Interviewer: The target is a peptidase MA-like domain-containing protein.

Target sequence: MKIDNISQNTSFQMNYKVLTMRNVKKDFTKAVEKSIKDIPDQWGEVLKRNNYKLYCSNSIADIFENEKLAREGAPEWEAVTCTYPLYRFMAITTRVEPKDIQKVVNHEAAHGILDCEGLMENRDLLDSLYYDMQKLPKREPDNHNHDMFEVKNLLIKPLSEYFQTEVCADILAWIHTGGGLWGSGYKNSIKNKTLLKENFPDTFEFLSNYKIGERKSV

Starting minibinder: MDKEEEKMIDKLIFFFYRTKGILKYYIEKLPDDKKEKYLKVFDKMLEDPELLRKGGKKAYEEIKKEGISEEEFSKYLLLAVAEVAELL

The predicted pose of the binder on its target:
């Protein structure tokens, strides 16, 4: 009897190490480990060959200290993907609620994929994104309610220009993993994908047809 | 330099690397005389961390003067390139 898909899954899952910073609860680390195993296999292969690290921490500052970066430069976010030339890593902090860990991992991994594939330098993608953004309403965002990561705020031109990579990362996450960061709760996930597709149709189509993981010439 | 200024400059540097392709895309839409000048400066900033940090500091000073929120960082990345261009 042949154990058919174990070697392929083992190749990606066993080689994708989660680096755990001090005082992180083991249950959190295990949840992040489970979540990274559930990203597409081709994503894991791309991230690994580009030396992306994955951290679990109570703070981004602890990760910066571990990378010998200044703690003061660390963002105060719940999660981040750092794309500095010598410091490629994804970071998931314990501020992320357990029910959201998979969606956050998907979103941060999508940032890693955008970086590794050179997608944020791809002229056709950027043209699609530019044209989609020109069609968005120009009304003022509601900046007083801490809902800056709500999908509706991405649908307003001034904020969409600030959040262009977030739009692309979340579209990738919705296309390939079934859930992105923007919007919360299970019931909102399908609605958020539809809103992104309706408001960024050319961008959504480009990313839907892009073949992630194909080797490029050196 | 106080800690709050240092944090903001580091955030601007973070977004510079995150959005460098987008920034270059918008520079390429500028009038031809500005486009060529800013592309040269952009390339130098990618290769020289001290020049990038100096541009970030100048952009931070303009953010403070204008009272614009930190969430509008992308609008000030082009300003950082322009400020470095004036230094050269």
């Amino acid at each position: 009897m042949k154990i058919d898909n174990i070697s392929q899954n083992t190749s990606f899952q066993m080689n994708y190490k989660v680096l755990t910073m001090r005082n992180v609860k083991k249950d959190f680390t295990k949840a992040v480990e489970k979540s990274i195993k559930d990203i597409p296999d081709q994503w894991g292969e791309v991230l690994k060959r580009n030396n992306y690290k994955l951290y679990c921490s109570n703070s981004i500052a602890d990760i910066f200290e571990n990378e010998k970066l200044a703690r003061e430069g660390a963002p105060e976010w719940e999660a981040v993907t750092c794309t500095y030339p010598l410091y490629r890593f994804m970071a998931i902090t314990t501020r992320v609620e357990p029910k959201d860990i998979q969606k956050v991992v998907n979103h941060e991994a999508a940032h890693g994929i955008l970086d590794c594939e050179g997608l944020m330098e791809n002229r056709d993608l950027l043209d699609s994104l530019y044209y989609d953004m020109q069609k968005l309403p120009k009304r003022e965002p509601d900046n007083h309610n801490h809902d800056m990561f709500e999908v509706k705020n991405l649908l307003i031109k001034p904020l969409s220009e600030y959040f262009q990579t977030e739009v692309c990362a979340d579209i990738l996450a919705w296309i390939h993993t079934g859930g992105g960061l923007w919007g919360s709760g299970y019931k909102n996930s399908i609605k958020n994908k539809t809103l992104l597709k309706e408001n960024f149709p050319d961008t959504f189509e480009f990313l839907s047809n892009y073949k992630i993981g194909e080797r490029k010439s050196v | 330099m106080d800690k709050e200024e240092e944090k903001m400059i580091d955030k601007l540097i973070f977004f510079f690397y995150r959005t460098k392709g987008i920034l270059k895309y918008y520079i390429e839409k500028l009038p031809d005389d500005k486009k060529e000048k800013y592309l040269k400066v952009f390339d130098k900033m990618l290769e020289d961390p001290e020049l990038l940090r100096k541009g970030g500091k100048k952009a931070y000073e303009e953010i403070k003067k204008e009272g614009i929120s930190e969430e509008e960082f992308s609008k000030y990345l082009l300003l950082a390139v322009a400020e470095v261009a004036e230094l050269l």

Designer: All structures and binding outcomes here are computed predictions rather than measurements.

Interviewer: What happens with I22N/E72V in the starting binder?

Designer: The pair is predicted to be deleterious. Binder Ile22, in helix 1, rests against target Met120 and Gln164. Asparagine makes hydrogen bonds there instead, which may not repay the loss of a nonpolar side chain. Binder position 72, in helix 4, makes no lasting contact either way.

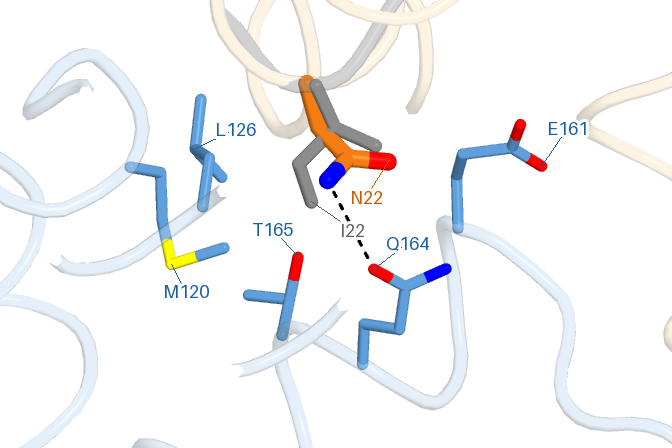
I22N near target Met120, Glu161 and Gln164, with the old side chain gray, the new one orange and target residues blue. In every panel, a dashed line is a polar contact in that particular model; the text counts only contacts that most of the models share.

Interviewer: And F15Q/G21I?

Designer: That is predicted to be severely damaging, with no reliable placement on the target. Binder Phe15 normally meets target Trp77 and Tyr162, while binder Gly21 grazes target Met120, Glu121 and Leu126. Glutamine may suit the aromatic patch poorly, or isoleucine may crowd a close approach.

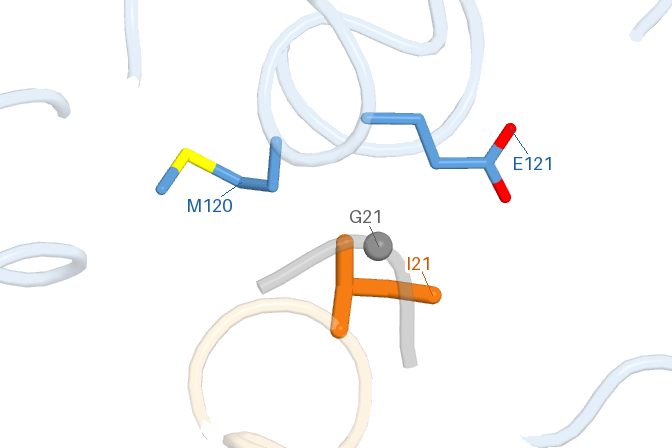
G21I beside target Met120 and Glu121.

Interviewer: How does D10N/R18Q/K29P/E71G fare?

Designer: It is predicted to be very harmful, leaving the binding mode uncertain. In the running best, binder Arg18 hydrogen-bonds to target His111 and the Thr81 backbone, and forms a salt bridge with target Glu166. Glutamine lacks that charge and reach. Proline could also distort helix 1 where binder Lys29 meets target Tyr130, so the cause is not isolated.

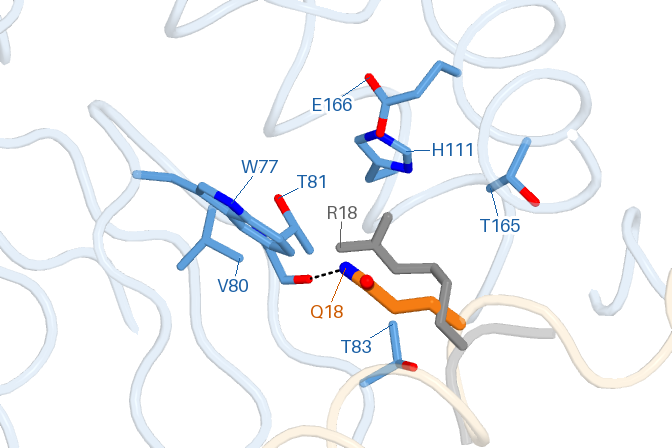
R18Q with target Thr81, His111 and Glu166.

Interviewer: What about Y17K/Y25R?

Designer: The prediction is strongly deleterious, and no dependable complex emerges. Binder Tyr17 lies against the target loop at Tyr84 and Pro85. Binder Tyr25 nestles among Arg123, Leu126, Asp127 and Tyr130 on a target helix, hydrogen-bonding to Asp127. Flexible, charged chains probably substitute poorly for these rings.

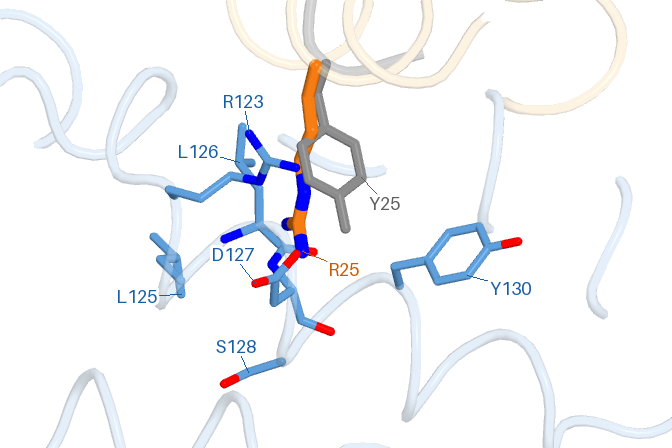
Y25R, laid onto the earlier design's pose, with target Arg123, Leu126, Asp127 and Tyr130.

Interviewer: What comes of R18T/Y25I?

Designer: This is predicted to be highly damaging, with no trustworthy pose to inspect. Threonine is presumably too short for binder Arg18's polar network, and isoleucine cannot offer binder Tyr25's hydrogen bond to target Asp127.

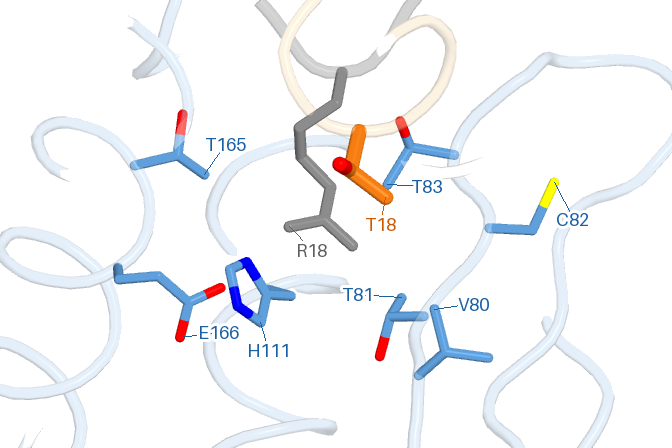
R18T with target Thr81, His111 and Glu166.

Interviewer: And I22S/Y25Q?

Designer: These replacements are predicted to be very harmful, and the binder's placement is unresolved. Both put polar groups where the binder had nonpolar surface, so they plausibly weaken packing around target Met120 and Leu126.

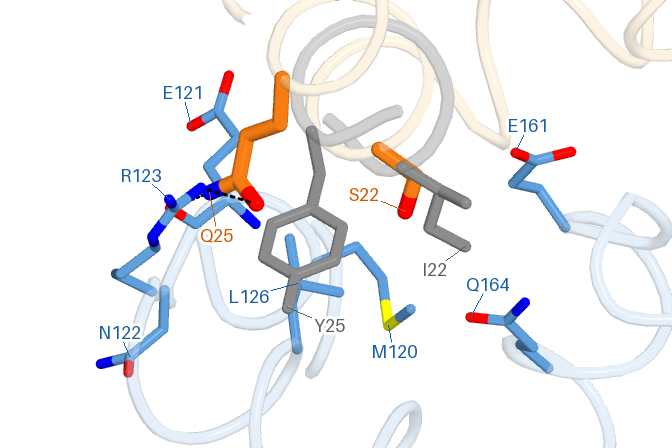
I22S/Y25Q near target Met120, Arg123, Leu126 and Gln164.

Interviewer: What does G21V/E72F do?

Designer: It is predicted to be strongly deleterious, again without a credible arrangement. Binder Glu72 has no lasting target partner, so suspicion falls on Gly21, where a branched side chain may not fit. That remains an inference from paired replacements.

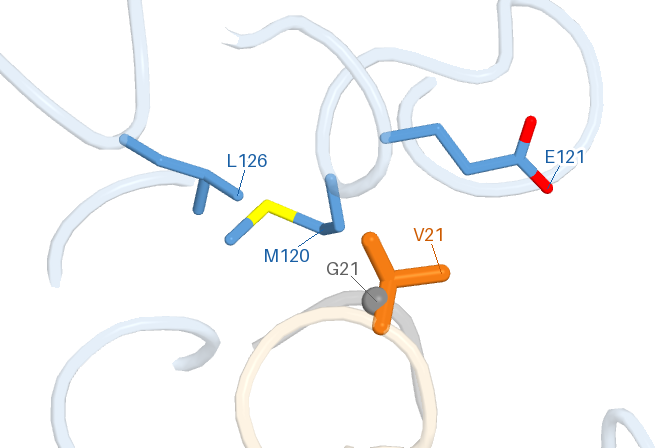
G21V beside target Met120, Glu121 and Leu126.

Interviewer: How about F15I/Y17T/E70L/E72K?

Designer: The set is predicted to be severely damaging. Binder Ile15 only brushes target Trp77 and loses Tyr162, while binder Thr17 keeps target Tyr84 but loses Pro85. Binder Phe14 also leaves target Tyr84, and binder Lys20 loses its salt bridge to target Glu121. Binder Leu70 reaches target Phe163, apparently too little to offset the thinner packing along helix 1.

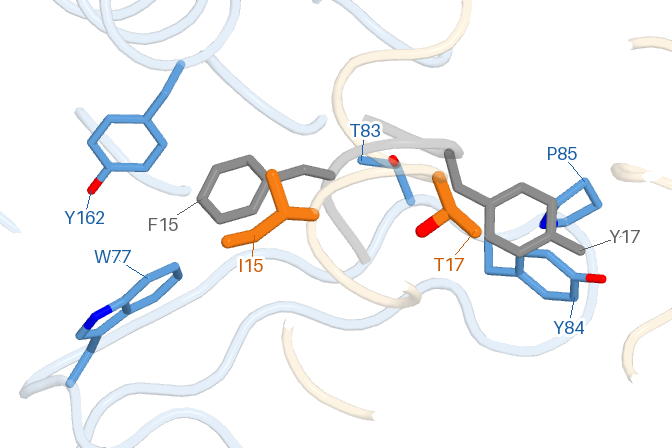
F15I/Y17T with target Trp77, Tyr84, Pro85 and Tyr162.

Interviewer: And Y26F/K29R?

Designer: This pair is predicted to be neutral, so the starting design remains the running best. Both original binder residues lean on target Tyr130. Arginine keeps that contact, phenylalanine only skims it, and the pose shifts. This part of the interface seems to accept conservative replacements.

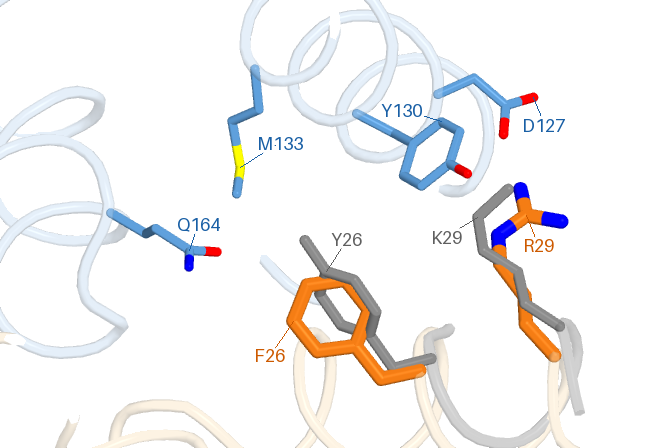
Y26F/K29R near target Tyr130 and Gln164.

Interviewer: What happens with D10N/E71Q/E72D/F73Y?

Designer: It is predicted to be beneficial, and all four replacements enter the running best. Binder Gln71 gains a backbone hydrogen bond with target Ser160, where glutamate had no stable contact. Binder Asn10 stays against target Gly73, binder Asp72 has no steady partner, and binder Tyr73 gives up phenylalanine's contact with target Tyr162. Shedding negative charge may help near this acidic site, but no single replacement can take the credit.

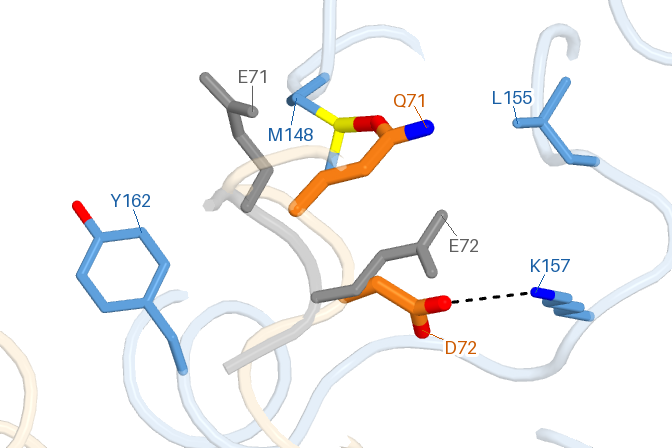
E71Q/E72D with target Met148, Leu155, Lys157 and Tyr162.

Interviewer: From there, what does K11I/I22V/Q71E/S74L do?

Designer: It is predicted to be tolerated, without a gain, and is not kept. Binder Val22 retains target Gln164 but loses Met120 and Glu161. Binder Glu71 trades the bond with target Ser160 for packing against Phe163, and binder Leu74 loses serine's hydrogen bond to target Glu161. Binder position 11 stays unengaged. The lost contacts thus look dispensable in this combination.

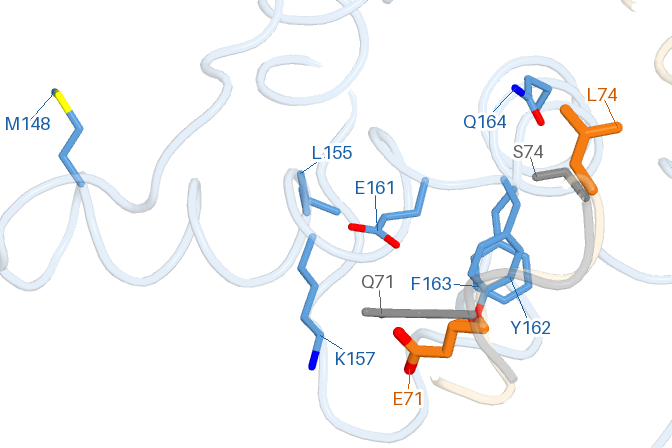
Q71E/S74L near target Glu161, Tyr162, Phe163 and Gln164.

Interviewer: And F15L/E28D/K29E/S74Q?

Designer: Together they are predicted to be very harmful. Binder Leu15 holds target Tyr162 but loses Trp77. The salt bridge with target Arg123 passes from binder Glu28 to Glu29, binder Gln74 stays by target Glu161, and the pose moves. These contacts do not clearly explain so large a loss.

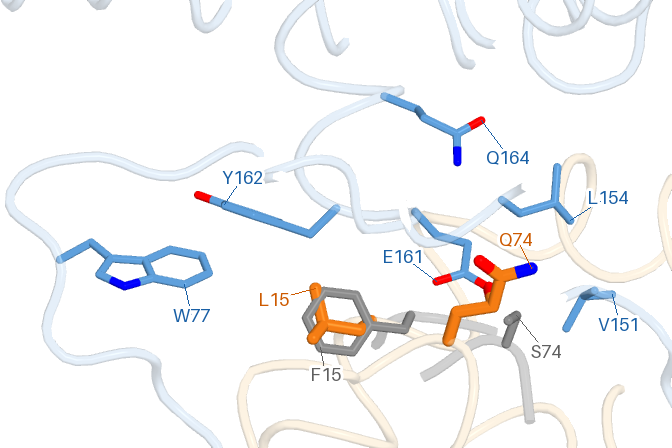
F15L/S74Q with target Trp77, Glu161 and Tyr162.

Interviewer: How does F15M/G21P fare?

Designer: A strongly deleterious effect is predicted. Binder Met15 keeps target Trp77 but not Tyr162, and binder Pro21 presses on target Met120 and Glu121. Binder Lys20 loses its salt bridge, and binder Tyr25 its packing against target Asp127. Proline may disturb helix 1 just where it runs close to the target.

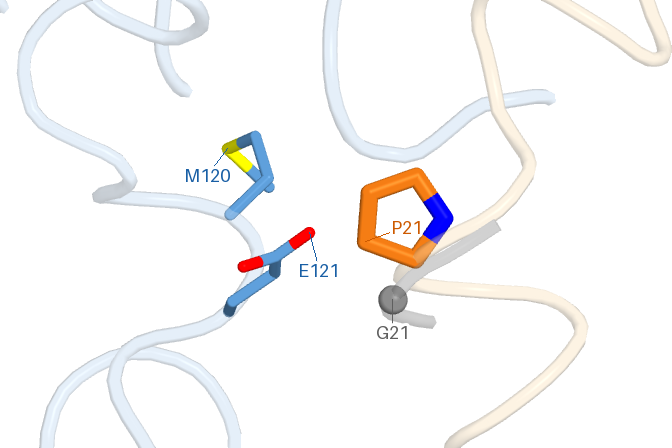
G21P beside target Met120 and Glu121.

Interviewer: What about I13T/F14R/R18K/Y25F?

Designer: That is predicted to be highly damaging. Binder Arg14 leaves phenylalanine's site on target Trp77, Val80 and Tyr84 for Phe64 and Gly73. Binder Lys18 keeps the charge but hardly reaches arginine's partners, suggesting that shape and hydrogen bonding matter too. Binder Phe25 retains its packing without the hydrogen bond, and binder Thr13 loses a faint contact with target Tyr84. Any of these could contribute.

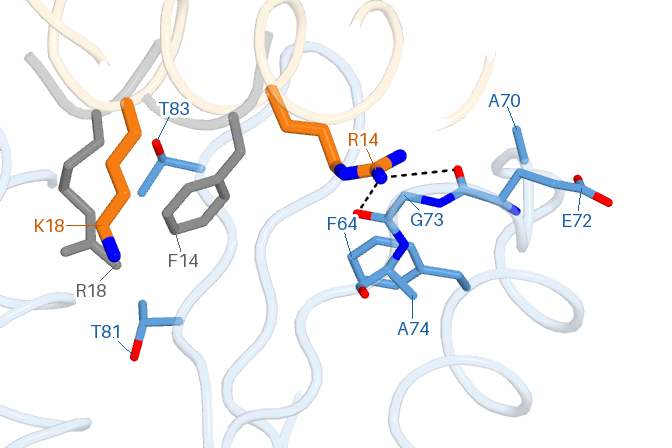
F14R/R18K with target Phe64, Gly73, Thr81 and Thr83.

Interviewer: And F14H/F15M?

Designer: The pair is predicted to be advantageous and joins the running best. Binder His14 keeps target Trp77 and Tyr84, loses Val80, and adds packing and a hydrogen bond with Tyr162. Binder Met15 rests on that same tyrosine rather than target Trp77. Binder Lys3 gains contact with target Glu72, as binder Glu6 and Lys7 do with target Gly73, where binder Asn10's packing is lost. Histidine may suit this patch as a ring that also hydrogen-bonds, though its effect is not isolated. Methionine's presence here points to proline as the likelier problem in F15M/G21P.

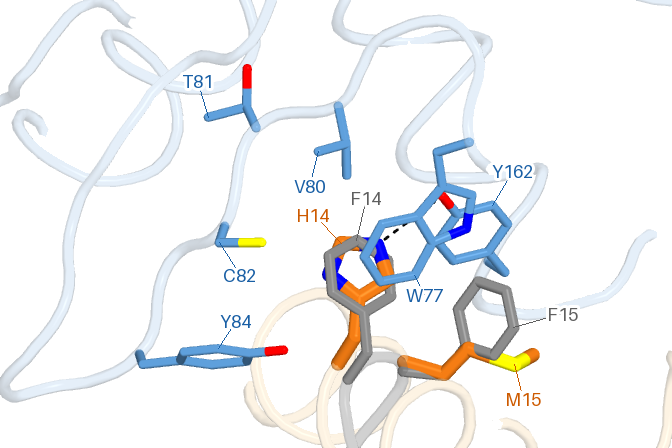
F14H/F15M with target Trp77, Val80, Tyr84 and Tyr162.

Interviewer: Which design is best overall?

Designer: The one carrying D10N/F14H/F15M/E71Q/E72D/F73Y. Together these are predicted to be strongly beneficial relative to the start, with a confidently modelled interface.

Final sequence: MDKEEEKMINKLIHMFYRTKGILKYYIEKLPDDKKEKYLKVFDKMLEDPELLRKGGKKAYEEIKKEGISEQDYSKYLLLAVAEVAELL

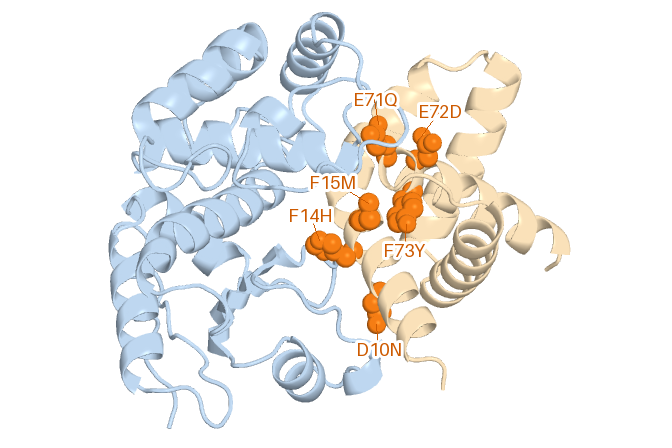
The final complex, with the target pale blue, the binder pale orange and side chains that differ from the start as orange spheres.

Interviewer: What does this target want from a binder?

Designer: The predictions favor an interface carried by helix 1, although every trial combines replacements, so single-position preferences are inferred. They favor binder Arg18 for target Thr81, His111 and Glu166, binder Tyr17 for target Tyr84 and Pro85, and binder Tyr25 for the target helix around Asp127. Binder His14 with Met15 suits the aromatic patch around target Trp77 and Tyr162.

Elsewhere on the binder, they favor glycine at 21, a nonpolar branched residue at 22, and Lys20 and Glu28 as salt-bridge partners for target Glu121 and Arg123. Binder positions 26 and 29 appear to allow conservative changes, and helix 4 has some latitude. They argue against bulk or proline at 21, small polar residues at 22, shortening Arg18, and removing the rings at 14, 17 or 25.